The target is a 50S ribosomal protein L7Ae-like protein from a Clostridia bacterium. Its site centers on an exposed strand edge, with a helix on one side and the start of the chain on the other. The structures and binding outcomes that follow are all computed, with no measured affinities behind them.

Target sequence: MLMHRLKDAEEKVVGYKQALKAIERGRAQLVFLADNAPENLRVSILEMCQNRGVAIVEVASMTDLGKACGIQVDASVAAILNPHHHNS

Starting minibinder, 67 residues: DEERERLRAYYKRKVKEALEEWKRSGGKEPMPEVVAPSGIKYYFPPDSTEEERREFVEMVVDAELSQ

In silico complex, binder last:
């Protein structure tokens, strides 16, 4: 399950602004986006991922996304960071 | 094993269809979309290489088999 990848990821960011920054800087390997996230946030993430060539998985629950990230609150966006972008 | 090959063929086709639809629309949506029977939606970059799309298909197949 992809949520296991997020849970187990050594380097990740949680939150819309942190995810956008990671995507913009070319650090994001895979982005997780909650289906019930605000539409303006969804659109911004989709556009940045298109621009930077990053795939997105849409998940149904902000609660499950928050749990996978190890936080006690819901999360609308998270990203696994590419551990190989400096040492592929 | 037969299930993995079946899913691989299925998602390879879905990815191809999604990219073609995205191109036909002139890129109205930011990214091509694949919706699994599970309801999960996946998006991939339209400027991806065939290798990158193959890797994307493997990721989707793995995710769906873990259901």
């Amino acid at each position: 399950m992809l949520m296991h990848r997020l849970k187990d990821a050594e380097e990740k960011v949680v939150g819309y602004k942190q995810a956008l920054k990671a995507i913009e800087r070319g650090r994001a390997q895979l982005v997780f986006l909650a289906d019930n996230a605000p539409e303006n946030l969804r659109v911004s993430i989709l556009e940045m991922c298109q621009n930077r060539g990053v795939a997105i998985v849409e998940v149904a629950s902000m609660t499950d996304l928050g749990k996978a990230c190890g936080i006690q609150v819901d999360a609308s966006v998270a990203a696994i960071l590419n551990p190989h972008h400096h040492n592929s | 094993d037969e299930e993995r090959e079946r899913l691989r063929a299925y998602y390879k086709r879905k990815v191809k269809e999604a990219l073609e639809e995205w191109k036909r629309s002139g890129g109205k949506e930011p990214m091509p979309e694949v919706v699994a029977p599970s309801g999960i939606k996946y998006y991939f970059p339209p400027d991806s290489t065939e290798e990158e799309r193959r890797e994307f298909v493997e990721m989707v197949v793995d995710a769906e088999l873990s259901q």

In the starting model, the binder's second strand pairs with the target's edge strand, K41 and Y43 making backbone hydrogen bonds to target E58 and I56, respectively. On one flank, binder loops lie against the target helix around L46 and Q50. On the other, the binder's second helix covers target L2, A55 and V57. This design is the current lead until a variant outperforms it.

Trial 1 swaps in F56Y, which is predicted to leave a weaker binder. F56, on the binder's second helix, rests against target A55. The variant has no reliable bound model, so I can only infer that the added hydroxyl is awkward to accommodate against a nonpolar methyl group.

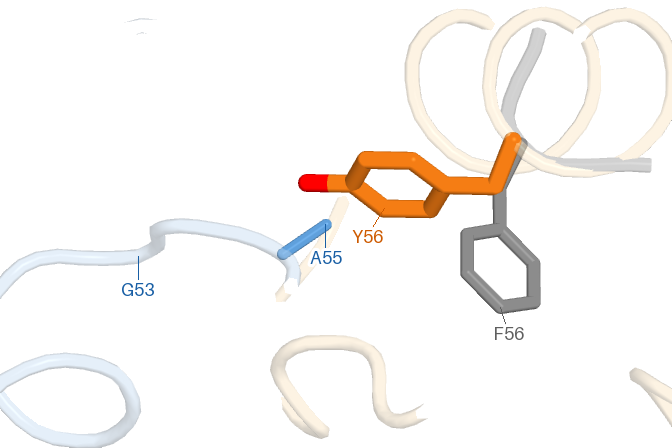
F56Y near target G53 and A55, with the old side chain in gray, the new one in orange and target residues in blue. Throughout, dashed lines are the polar contacts of just the one model drawn; the text goes by what most predictions agree on, which may be fewer bonds.

In trial 2, the Y42V+P45E+P46T variant, predicted recognition is poorer than in the current lead. Binder Y42 covers target L2 and V57, while loop prolines P45 and P46 meet target G53 and V54, and Q50, respectively. Shrinking the aromatic could cost buried surface, and losing the prolines could loosen the loop, but the variant docks too uncertainly to separate these effects.

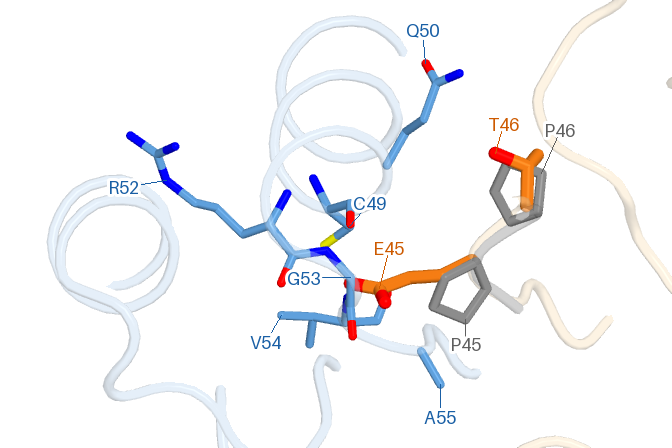
P45E and P46T, overlaid on the earlier design's pose, with target C49, Q50, R52, G53, V54 and A55.

For trial 3, Y42R+Y43H+S66R, the computed verdict is worsened binding. Binder Y43 lies across target L46, I56 and E58, and S66, at the end of the second helix, hydrogen-bonds to the backbone of target M1. No convincing complex emerges. A charge where Y42 met hydrophobic side chains is one suspect, though any of the changes could contribute.

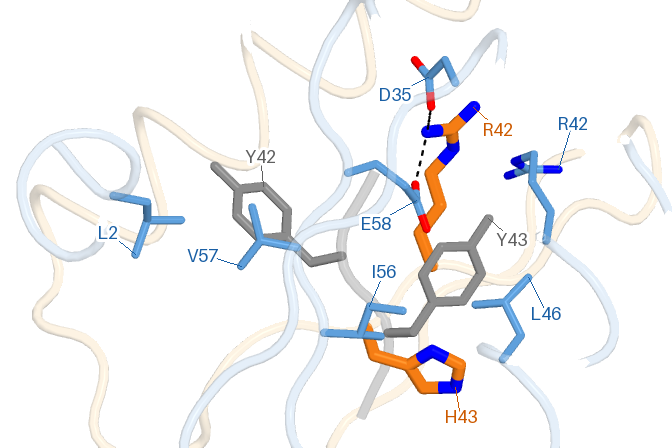
Y43H and Y42R with target L2, D35, R42, L46, I56, V57 and E58.

After K41N in trial 4, the binder is expected to lose affinity. K41 pairs with target E58 through the backbone and also lies against it. Asparagine could in principle keep that pairing, but it is shorter, uncharged and less at home in a strand, which may be why the placement becomes uncertain.

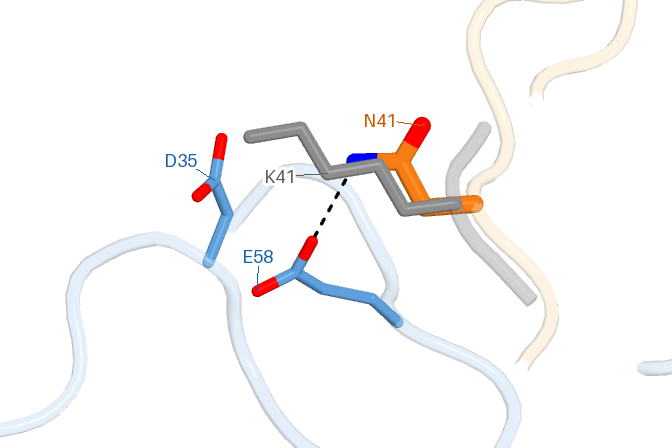
K41N beside target D35 and E58.

Putting in M59W in trial 5 gives a predicted weaker binder. M59 reaches from the second helix to target L2 and V57. Tryptophan's new contacts cannot be read with confidence, but a rigid double ring plausibly fits badly where a slender, flexible chain sat.

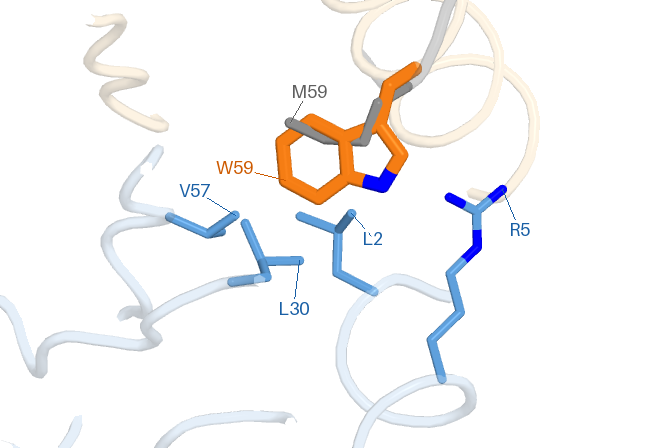
M59W among target L2, R5, L30 and V57.

In trial 6, M31L+K41L+M59K, modelled recognition falls below that of the current lead, with no settled binding mode. Binder loop residue M31 nestles among target L46, C49, Q50 and I56, where a branched leucine may fit differently. The variant also removes the positive charge beside target E58 and brings one toward L2 and V57, so the blame cannot be assigned.

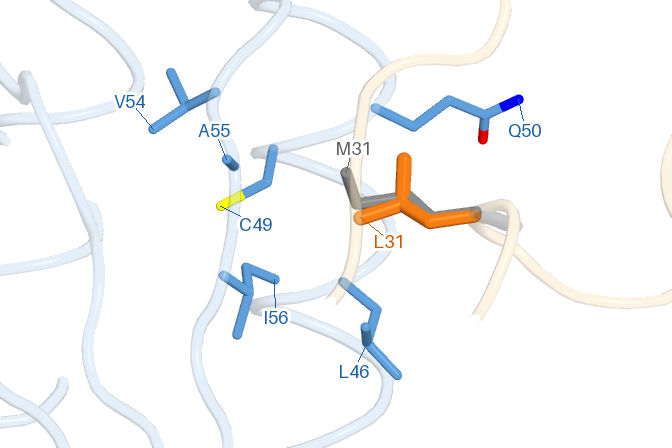
M31L, superimposed on the earlier design's pose, with target L46, C49, Q50, V54, A55 and I56.

The predicted verdict on trial 7, Y43V, is that binding worsens. Valine suits a strand, but it is probably too short to span target L46 and E58 as tyrosine does. That is an inference from the old contacts, since the variant cannot be placed reliably.

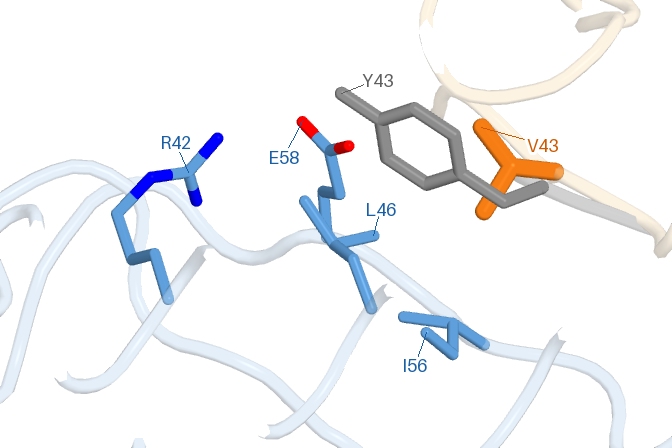
Y43V facing target R42, L46, I56 and E58.

With I40N+Y43H+S66R in trial 8, expected affinity drops relative to the current lead. I40, on the binder's pairing strand, only grazes target V57 and E58, and the new interface is unresolved. The loss shared with trial 3 casts suspicion on Y43H and S66R, without isolating either.

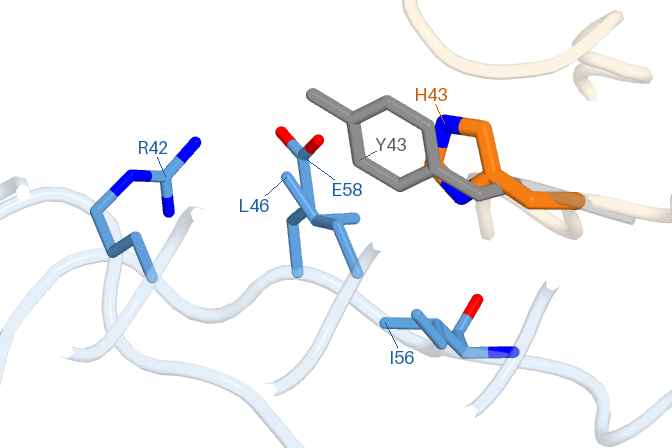
Y43H alongside target R42, L46, I56 and E58.

Trial 9 swaps in M59I and is predicted to weaken binding, leaving no dependable model of the complex. Isoleucine is hydrophobic but branches close to the backbone. Taken with tryptophan, this suggests that the surface at target L2 and V57 needs methionine's reach and pliability as well as its greasiness.

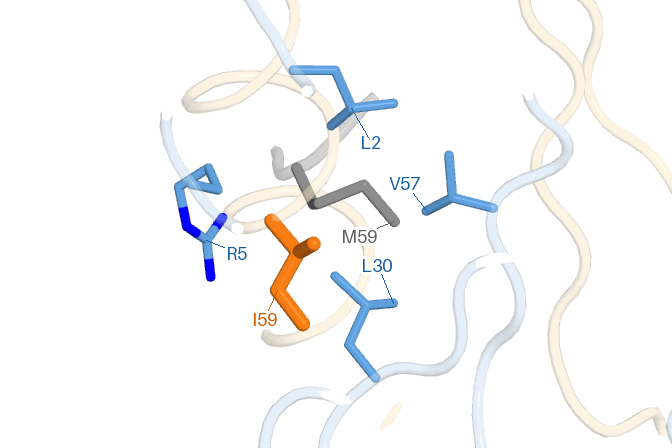
M59I with target L2, R5, L30 and V57.

In trial 10, the A63L variant, predicted recognition is greatly improved. On the second helix, A63 touched target L2, whereas leucine packs against V57. The larger side chain probably fills out this hydrophobic patch and seats the binder better. Elsewhere, binder K41 gains a salt bridge to target D35, so the benefit may extend beyond local packing. A63L is carried forward in the current lead.

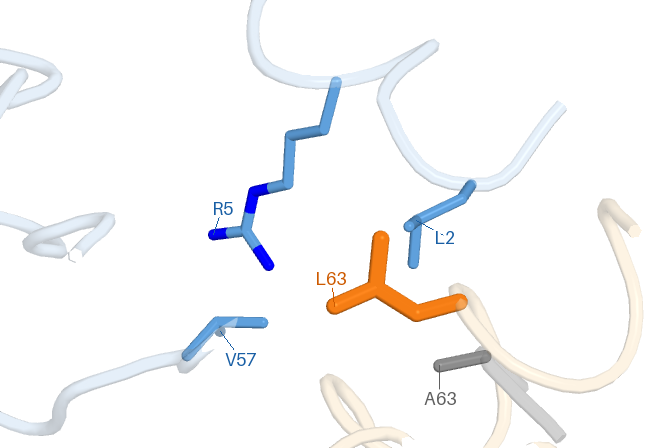
A63L near target L2, R5 and V57.

For trial 11, I40E+K41L+P46G, the computed verdict is much worse binding, with no credible docked arrangement. In the current lead, binder I40 rests on target L2, K41 pairs its charge with D35, and P46 has no consistent partner. Putting an acid against leucine, removing the salt bridge and making the loop more flexible could each hurt.

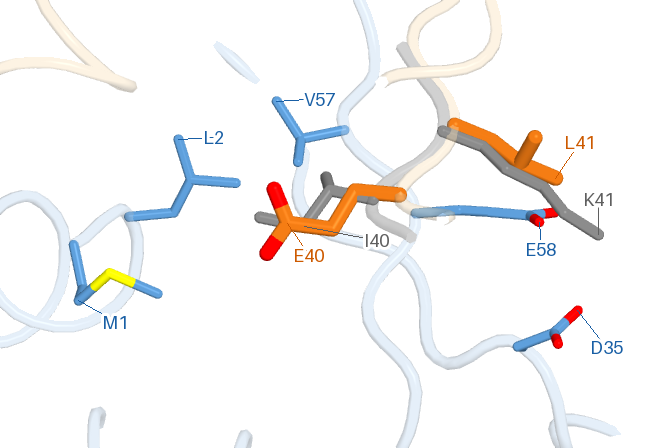
K41L and I40E with target M1, L2, D35, V57 and E58.

After Y43Q in trial 12, the binder shows a large predicted loss in affinity. Y43 now hydrogen-bonds to target E58 in addition to its packing and strand pairing. Glutamine can donate hydrogen bonds too, but perhaps cannot do so while covering L46. The variant's position is too uncertain to check.

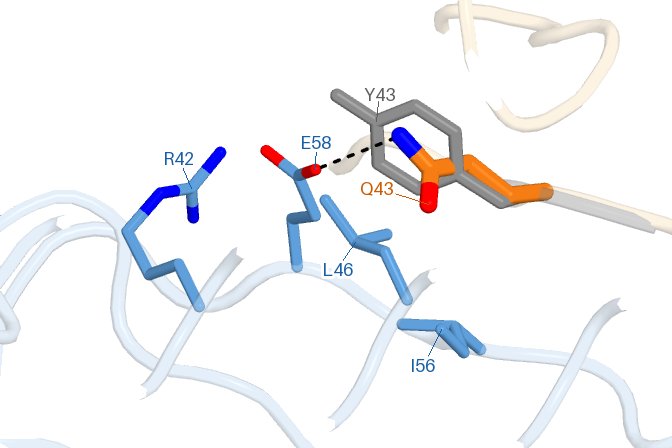
Y43Q opposite target R42, L46, I56 and E58.

Swapping in S66A in trial 13 is expected to leave about as good a binder. S66 hydrogen-bonds to the backbone of target M1, including through its own backbone, whereas alanine merely brushes that residue. These bonds between chain ends apparently contribute little, and the current lead keeps its serine.

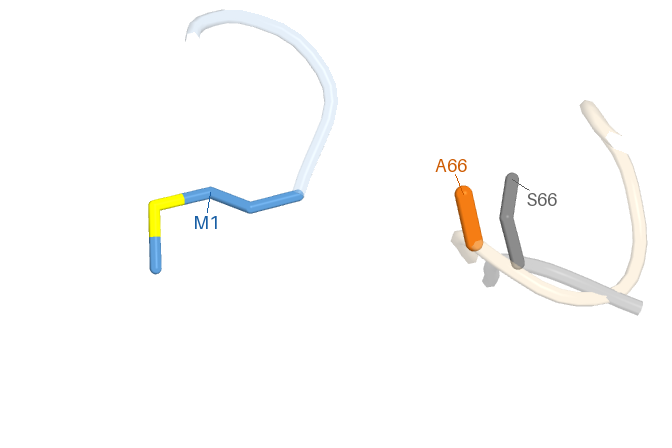
S66A next to target M1.

In trial 14, the S66E variant, modelled recognition improves over the current lead. Glutamate retains the backbone pairing with target M1 and reaches H4. Since alanine made little difference, the added contact with histidine, a reasonable neighbor for an acid, is the likelier source of the gain. S66E joins A63L in the current lead.

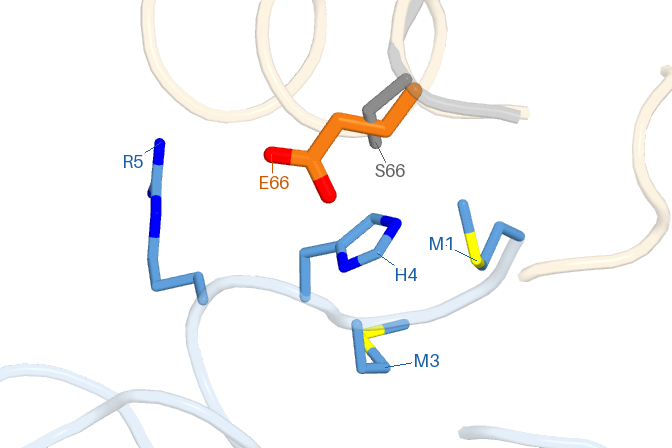
S66E with target M1, M3, H4 and R5.

The predicted verdict on trial 15, Y43D, is sharply worsened binding. Here the tyrosine hydrogen-bonds to both target R42 and E58 while lying on L46 and I56. Aspartate yields no trustworthy complex. Although it might attract R42, it offers little packing surface and would bring a negative charge toward E58.

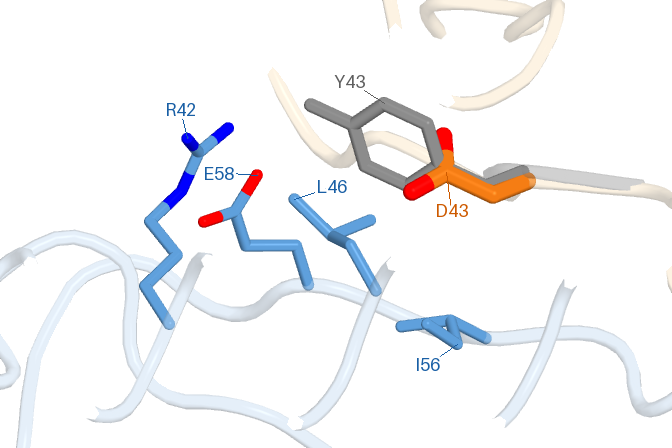
Y43D, laid onto the earlier design's pose, with target R42, L46, I56 and E58.

After Y43K+P46S+D47N in trial 16, the binder shows a predicted gain in affinity. Binder K43 keeps the backbone bond to target I56, packs on L46 and E58, and forms a salt bridge with E58, though it sits close to the like-charged R42. Lysine's long stem and charged tip may supply the reach and polar pairing that shorter replacements lacked. In the binder loop, P46 only skimmed target Q50, but S46 hydrogen-bonds to it through both backbone and side chain, while binder P30 loses its own bond to Q50. N47 lightly touches Q50, where D47 had no stable contact. No change can be credited alone, and all three enter the current lead.

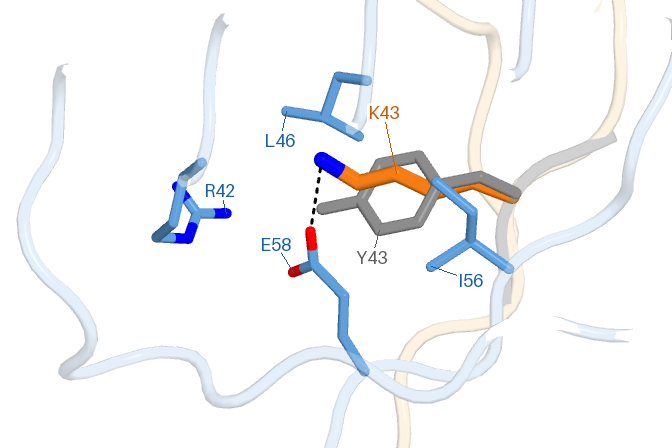
Y43K with target R42, L46, I56 and E58.

The best design overall is therefore Y43K+P46S+D47N+A63L+S66E, predicted to bind far better than the start and with a confidently modelled interface. Binder M59 now lies on target L30 and V57. L63 and E66 are not among this model's main contacts, so their value rests on their individual trials.

Final sequence: DEERERLRAYYKRKVKEALEEWKRSGGKEPMPEVVAPSGIKYKFPSNSTEEERREFVEMVVDLELEQ

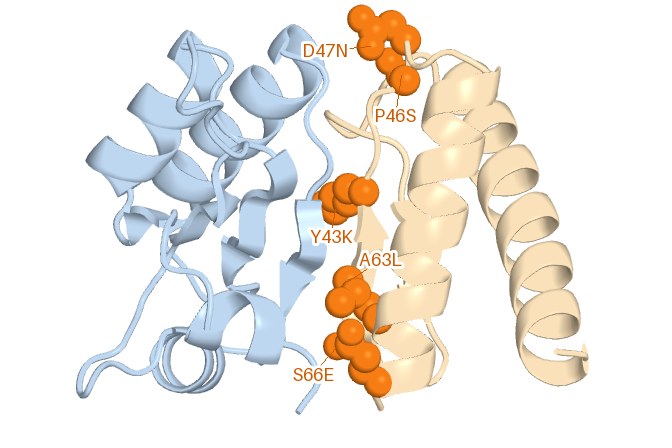
The whole final complex, with the target in pale blue, the binder in pale orange and side chains that differ from the start as orange spheres.

For this target, the predictions favor a binder strand paired with target I56 and E58, carrying lysine at 41 for target D35 and a long side chain at 43 that covers L46 and makes a polar bond to E58. Tyrosine serves at 43, as does lysine in the company of S46 and N47, by target Q50. Around the strand they favor hydrophobic cover: phenylalanine at 56 against target A55, flexible methionine at 59 and leucine at 63 toward V57. Glutamate is preferred at 66, near the target's N-terminus. Binder M31, I40, Y42 and P45 also carry the interface and are sensible to keep, though they were changed only in combinations. The predictions argue against valine, glutamine or aspartate at 43, asparagine at 41, a hydroxyl on the ring at 56, and bulky or branched replacements at 59.